Interviewer: The target is Restriction system protein Mrr-like N-terminal domain-containing protein: MNSKPNRITESKIGIAALRIMASRPSGEATVHRIKKEMPNYVNLTSEDREQSETRPNEEMWEQQVRNLKSHAATEGNIFCEGFADTPRKGVYKITTAGRSHLRGMGY

The starting antibody Fv, with its heavy chain (HC) and light chain (LC) each numbered sequentially, is: VH: EVQLQQSGPELVKPGASVKISCKASGYTFSDSFINWVKQSPEKSLEWIGEMDILYDLVTYNQNFKAKATLTVDQSSSTAYMQLKSLTSEDSAVYYCARAPYNIIRPYLRYFDVWGTGTTVTVSS VL: DIQMTQSPASLSASVGATVTITCRTSENINNELAWYQQRQGKSPQLLVYAASSLADGVPSRFSGSGSGTQYSLKINSLQSEDVARYYCQHSRAYPWTFGGGTQLEIK

All structures and binding effects here are computed predictions, not measurements.

Does HC Ile53 to Pro make this a better or a worse binder?

Designer: A better binder, by prediction, so it becomes the parent. Neither residue at this CDR-H2 position holds a steady target contact, and HC Tyr107 stops packing against target Tyr107. The contacts don't explain the gain, though proline may stiffen the loop in a useful shape.

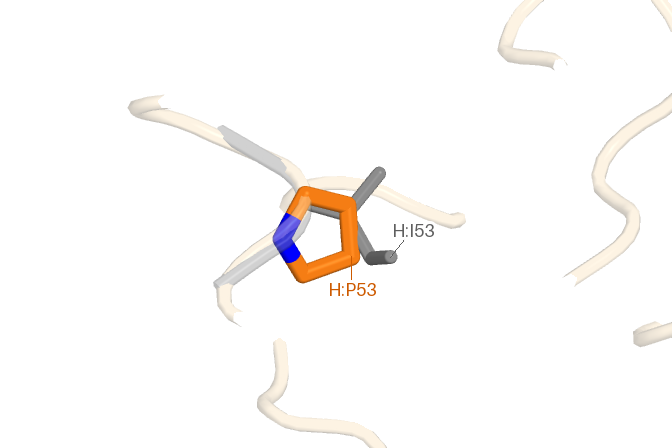
HC Ile53 to Pro, with the old side chain gray and the new one orange; target residues, otherwise blue, are too distant to appear. Dashes in these pictures mark polar contacts in a single prediction; only those that persist from model to model count as bonds in the text.

Interviewer: Should HC Tyr101 to Arg be avoided?

Designer: No, it boosts predicted binding. In CDR-H3, the tyrosine only grazes target Met105 and Gly106, whereas arginine hydrogen-bonds to the Met105 backbone. Its long, flexible side chain probably brings a donor within reach of the carbonyl. The parent now carries both mutations.

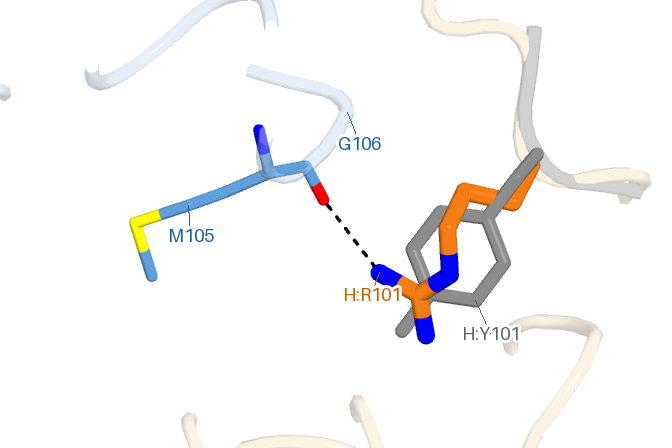
HC Tyr101 to Arg beside target Met105 and Gly106.

Interviewer: Does the HC Asp52 to Ala mutant lose affinity?

Designer: No, predicted affinity is preserved. Aspartate hydrogen-bonds to and packs against target Tyr107, which alanine hardly reaches. HC Ile103 and Ile104 also lose their bonds to target Arg103, while HC Arg101 shifts its bond to target Gly104 and packs against Met105, perhaps compensating. A tie leaves the parent unchanged.

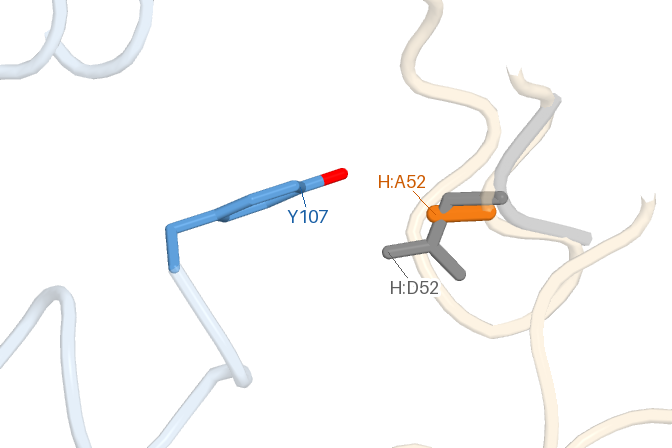
HC Asp52 to Ala beside target Tyr107.

Interviewer: Does the HC Ile103 to Arg mutant bind more tightly than the parent?

Designer: No, about as tightly in the model. Isoleucine rests against target Gly104 and makes a backbone hydrogen bond with target Arg103. The new arginine bonds to the Gly104 backbone instead, apparently an even trade.

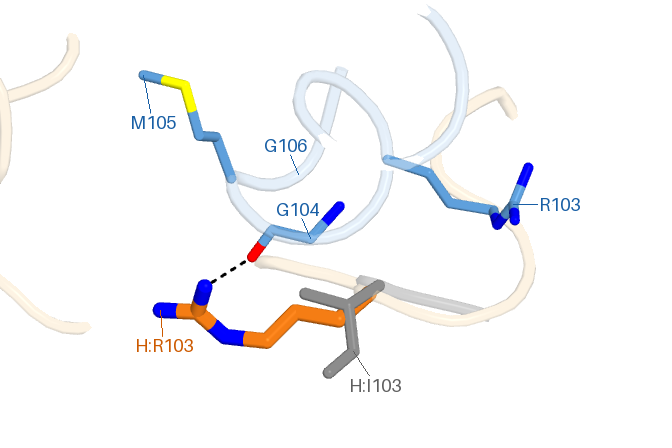
HC Ile103 to Arg beside target Arg103 through Gly106.

Interviewer: Does the HC Asn102 to Leu mutant bind less well than the parent?

Designer: No, it is expected to bind just as well. Asparagine only brushes target Gly106 and leucine finds no lasting contact, so there seems little to lose.

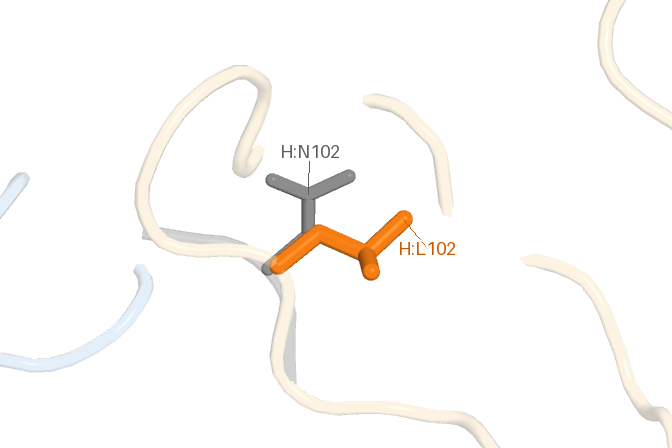
HC Asn102 to Leu, with no target residue near enough to draw.

Interviewer: Is the binder better or worse with HC Tyr107 to Leu?

Designer: Neither; predicted binding stays comparable. In the parent, this ring only skims target Tyr107. Leucine gives up that touch, which probably contributes little.

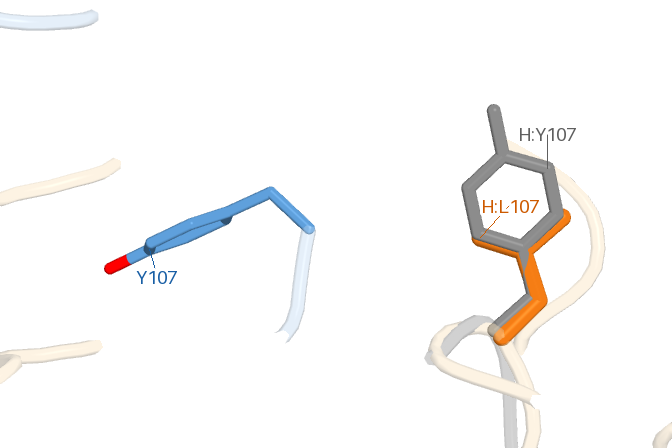
HC Tyr107 to Leu beside target Tyr107.

Interviewer: Should LC Tyr94 to Val be avoided?

Designer: Not necessarily; it is computed to be neutral. This CDR-L3 tyrosine hydrogen-bonds to target Arg19 and lies against target Tyr41, and the shorter valine does neither. Backbone bonds to target Arg19 and Arg103 disappear elsewhere, while HC Leu57 gains packing against target Lys12. The contacts don't explain why these losses cost so little.

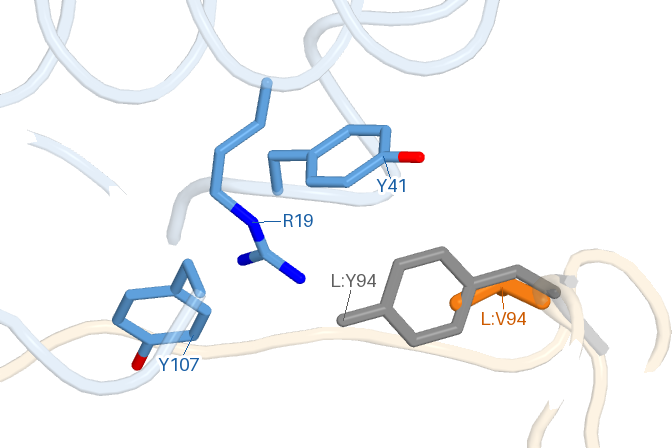
LC Tyr94 to Val beside target Arg19, Tyr41 and Tyr107.

Interviewer: Does HC Leu57 to Lys cost affinity?

Designer: Yes, the predicted loss is large, so leucine stays. It packs against target Tyr107 from CDR-H2. The mutant cannot be placed reliably on the target, so its contacts are unknown. I infer that a positive charge suits this partly nonpolar site poorly, especially with target Lys12 and Arg19 nearby.

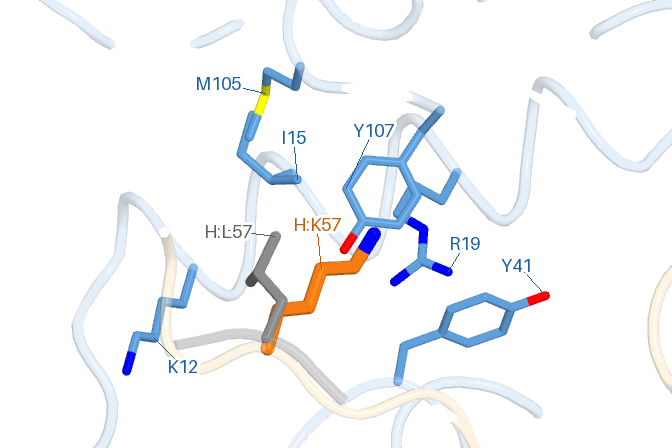
HC Leu57 to Lys, laid onto the parent's pose, among target Lys12, Ile15, Arg19 and Tyr107.

Interviewer: Does HC Phe33 to Leu tighten binding?

Designer: No, modelled binding is about as tight as the parent's. The CDR-H1 ring sits against target Tyr107, which leucine scarcely meets. New packing between HC Leu57 and target Ile15 may offset that.

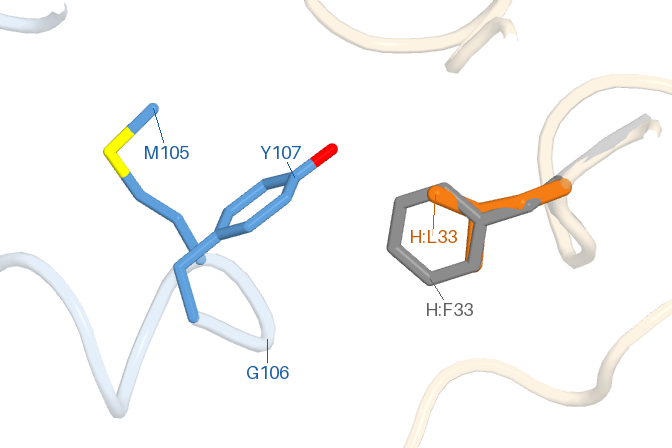
HC Phe33 to Leu beside target Met105, Gly106 and Tyr107.

Interviewer: Does the HC Asp52 to Leu mutant bind less well?

Designer: No, just as well by prediction. Leucine keeps the packing against target Tyr107 without the hydrogen bond, and HC Arg101 adds contacts with target Gly104 and Gly106. Together with the alanine mutant, this suggests that the aspartate's bond is dispensable.

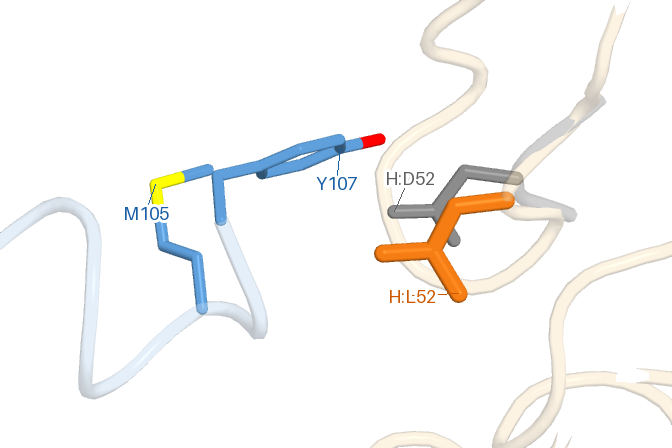
HC Asp52 to Leu beside target Met105 and Tyr107.

Interviewer: Does HC Pro106 to Ser give a better or a worse binder?

Designer: Neither; the two are comparable in the model. Serine retains proline's packing against target Arg103, Gly106 and Tyr107 and adds a hydrogen bond to that tyrosine's backbone. However, HC Ile103 and Ile104 lose their backbone bonds with target Arg103, possibly cancelling any benefit.

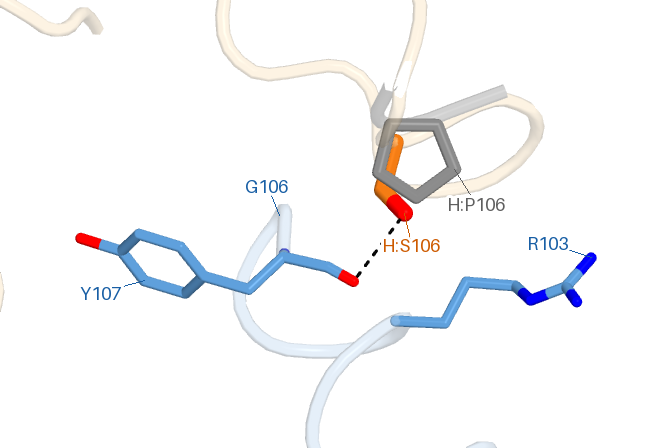
HC Pro106 to Ser beside target Arg103, Gly106 and Tyr107.

Interviewer: Should HC Thr59 to Asp be avoided?

Designer: Yes, predicted binding drops sharply, and threonine stays. It hydrogen-bonds to target Arg19 and packs against target Tyr41. One might expect aspartate to form a salt bridge with that arginine, but no trustworthy bound arrangement emerges. Stripping water from a carboxylate beside the Tyr41 ring may cost too much.

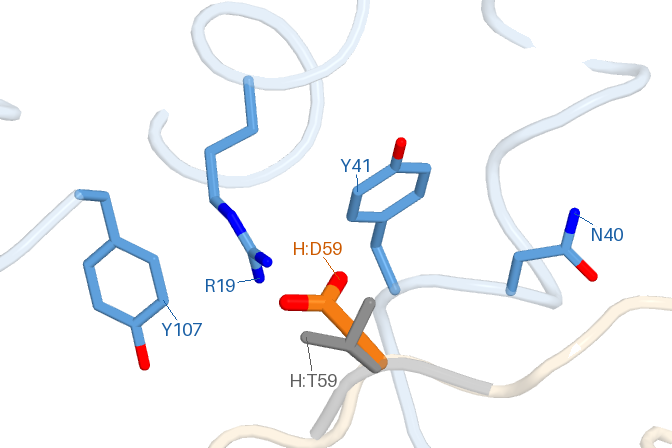
HC Thr59 to Asp, laid onto the parent's pose, beside target Arg19, Asn40, Tyr41 and Tyr107.

Interviewer: Does the HC Val58 to Lys mutant lose affinity?

Designer: Yes, a great deal by prediction, so the parent keeps valine. Valine packs against target Val42 and Asn43 and has a backbone bond with target Arg19. Lysine keeps these and adds contacts along target Asn40, Tyr41 and Asn43. But HC Asp56 and Tyr60 lose backbone bonds with target Lys12 and Asn40, respectively, and HC Thr59 comes off Tyr41. Beta-branched valine plausibly holds the strand where its neighbours fit best.

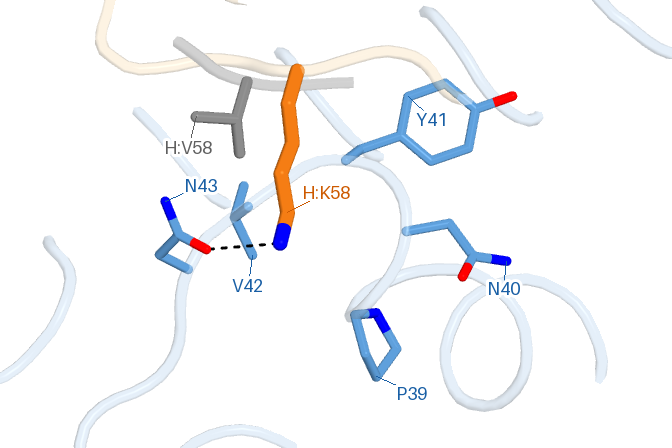
HC Val58 to Lys beside target Pro39 through Asn43.

Interviewer: Does the HC Leu57 to Ile mutant bind more tightly than the parent?

Designer: No, it is expected to bind about as tightly. Isoleucine preserves the packing against target Tyr107, although HC Val58 loses its backbone bond with target Arg19. Given the lysine result here, nonpolar character seems to matter more than exact shape.

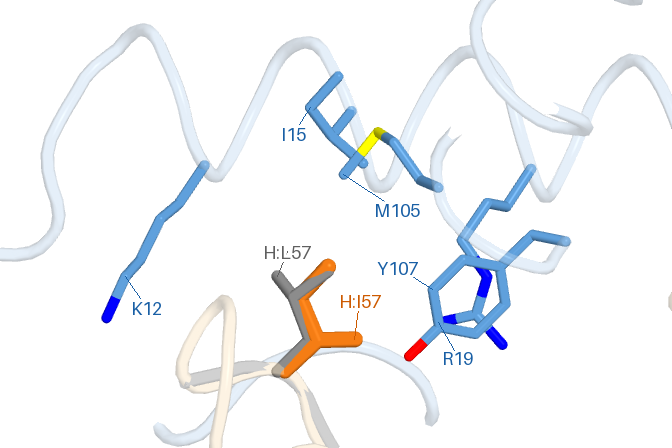
HC Leu57 to Ile among target Lys12, Ile15, Arg19, Met105 and Tyr107.

Interviewer: Does HC Thr59 to Val weaken binding?

Designer: No, computed binding holds. Swapping the hydroxyl for a methyl removes the hydrogen bond to target Arg19 but keeps the packing against target Tyr41. HC Leu57 also settles against target Lys12 and Ile15, which may help.

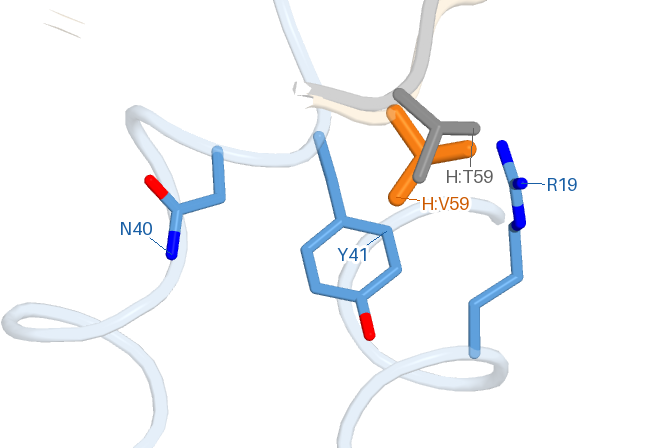
HC Thr59 to Val beside target Arg19, Asn40 and Tyr41.

Interviewer: Does LC Tyr94 to Met make the binder better or worse?

Designer: Neither; it is predicted to stay comparable. Tyrosine's bond to target Arg19 and packing against Tyr41 dwindle to glancing contacts. As with valine here, HC Leu57 gains contact with target Lys12, and CDR-H3 loses backbone bonds with target Arg103. This ring appears replaceable.

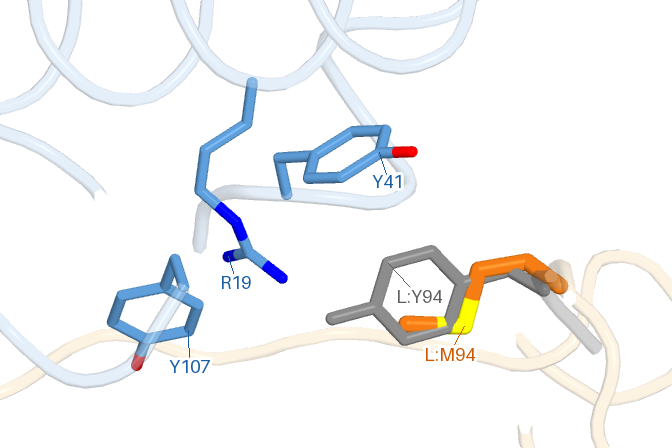
LC Tyr94 to Met beside target Arg19, Tyr41 and Tyr107.

Interviewer: Should HC Thr59 to Tyr be avoided?

Designer: Not necessarily; the prediction is neutral. Tyrosine gives up the bond to target Arg19 but lies against target Asn40 and Tyr41. HC Tyr60 and Lys65 gain bonds to Asn40 and HC Val58 meets Tyr41, while HC Asp56 loses its backbone bond with target Lys12. Since a large ring fits, aspartate's problem here is more likely charge than size.

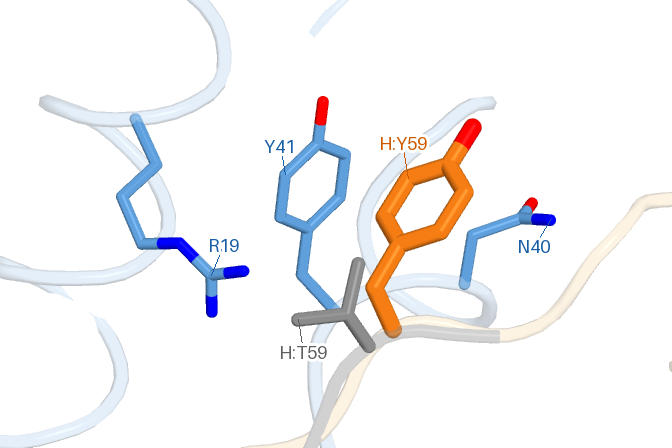
HC Thr59 to Tyr beside target Arg19, Asn40 and Tyr41.

Interviewer: Does the HC Ile104 to Leu mutant lose affinity?

Designer: No, modelled affinity is preserved. Leucine has no stable target contact, and both this position and HC Ile103 lose their backbone bonds with target Arg103. Those bonds apparently add little.

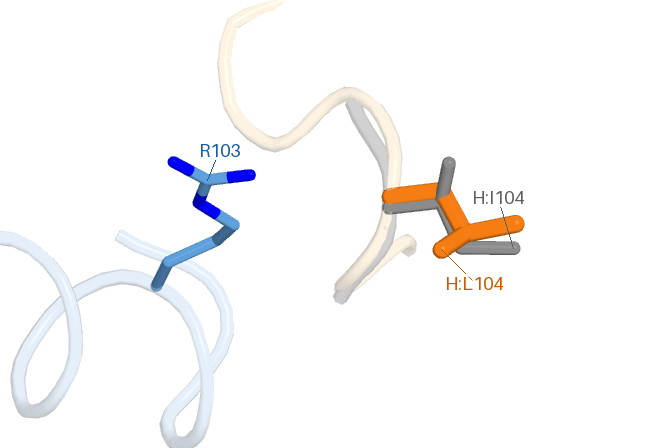
HC Ile104 to Leu beside target Arg103.

Interviewer: Which design is best overall?

Designer: The parent carrying HC Ile53 to Pro and HC Tyr101 to Arg, which has a confidently modelled interface and is predicted to bind far better than the start: VH: EVQLQQSGPELVKPGASVKISCKASGYTFSDSFINWVKQSPEKSLEWIGEMDPLYDLVTYNQNFKAKATLTVDQSSSTAYMQLKSLTSEDSAVYYCARAPRNIIRPYLRYFDVWGTGTTVTVSS VL: DIQMTQSPASLSASVGATVTITCRTSENINNELAWYQQRQGKSPQLLVYAASSLADGVPSRFSGSGSGTQYSLKINSLQSEDVARYYCQHSRAYPWTFGGGTQLEIK

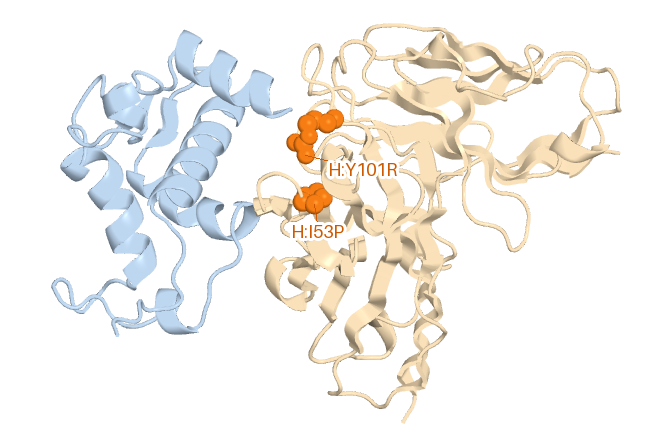
The final complex, with the target pale blue, the binder pale orange, and the HC Pro53 and Arg101 side chains as orange spheres.

Interviewer: What does this target want from a binder?

Designer: The predictions favor an interface built on CDR-H2 and the adjoining framework. They point to an aliphatic residue at HC 57 against target Tyr107, valine at HC 58 against target Val42 and Asn43, and an uncharged side chain at HC 59 against target Tyr41. On either side, HC Asp56 forms a salt bridge with target Lys12, and HC Tyr60 hydrogen-bonds to target Asn40 and Asn43, though no mutant tests those two directly.

They also favor proline at HC 53, possibly for loop shape, and arginine at HC 101, reaching the target backbone at Met105. HC 33, HC 52, LC 94 and the other CDR-H3 positions tried tolerate their substitutions without gain. The mutations to avoid, each predicted to weaken binding greatly, put a charge into the central strand: lysine at HC 57 or 58, or aspartate at HC 59.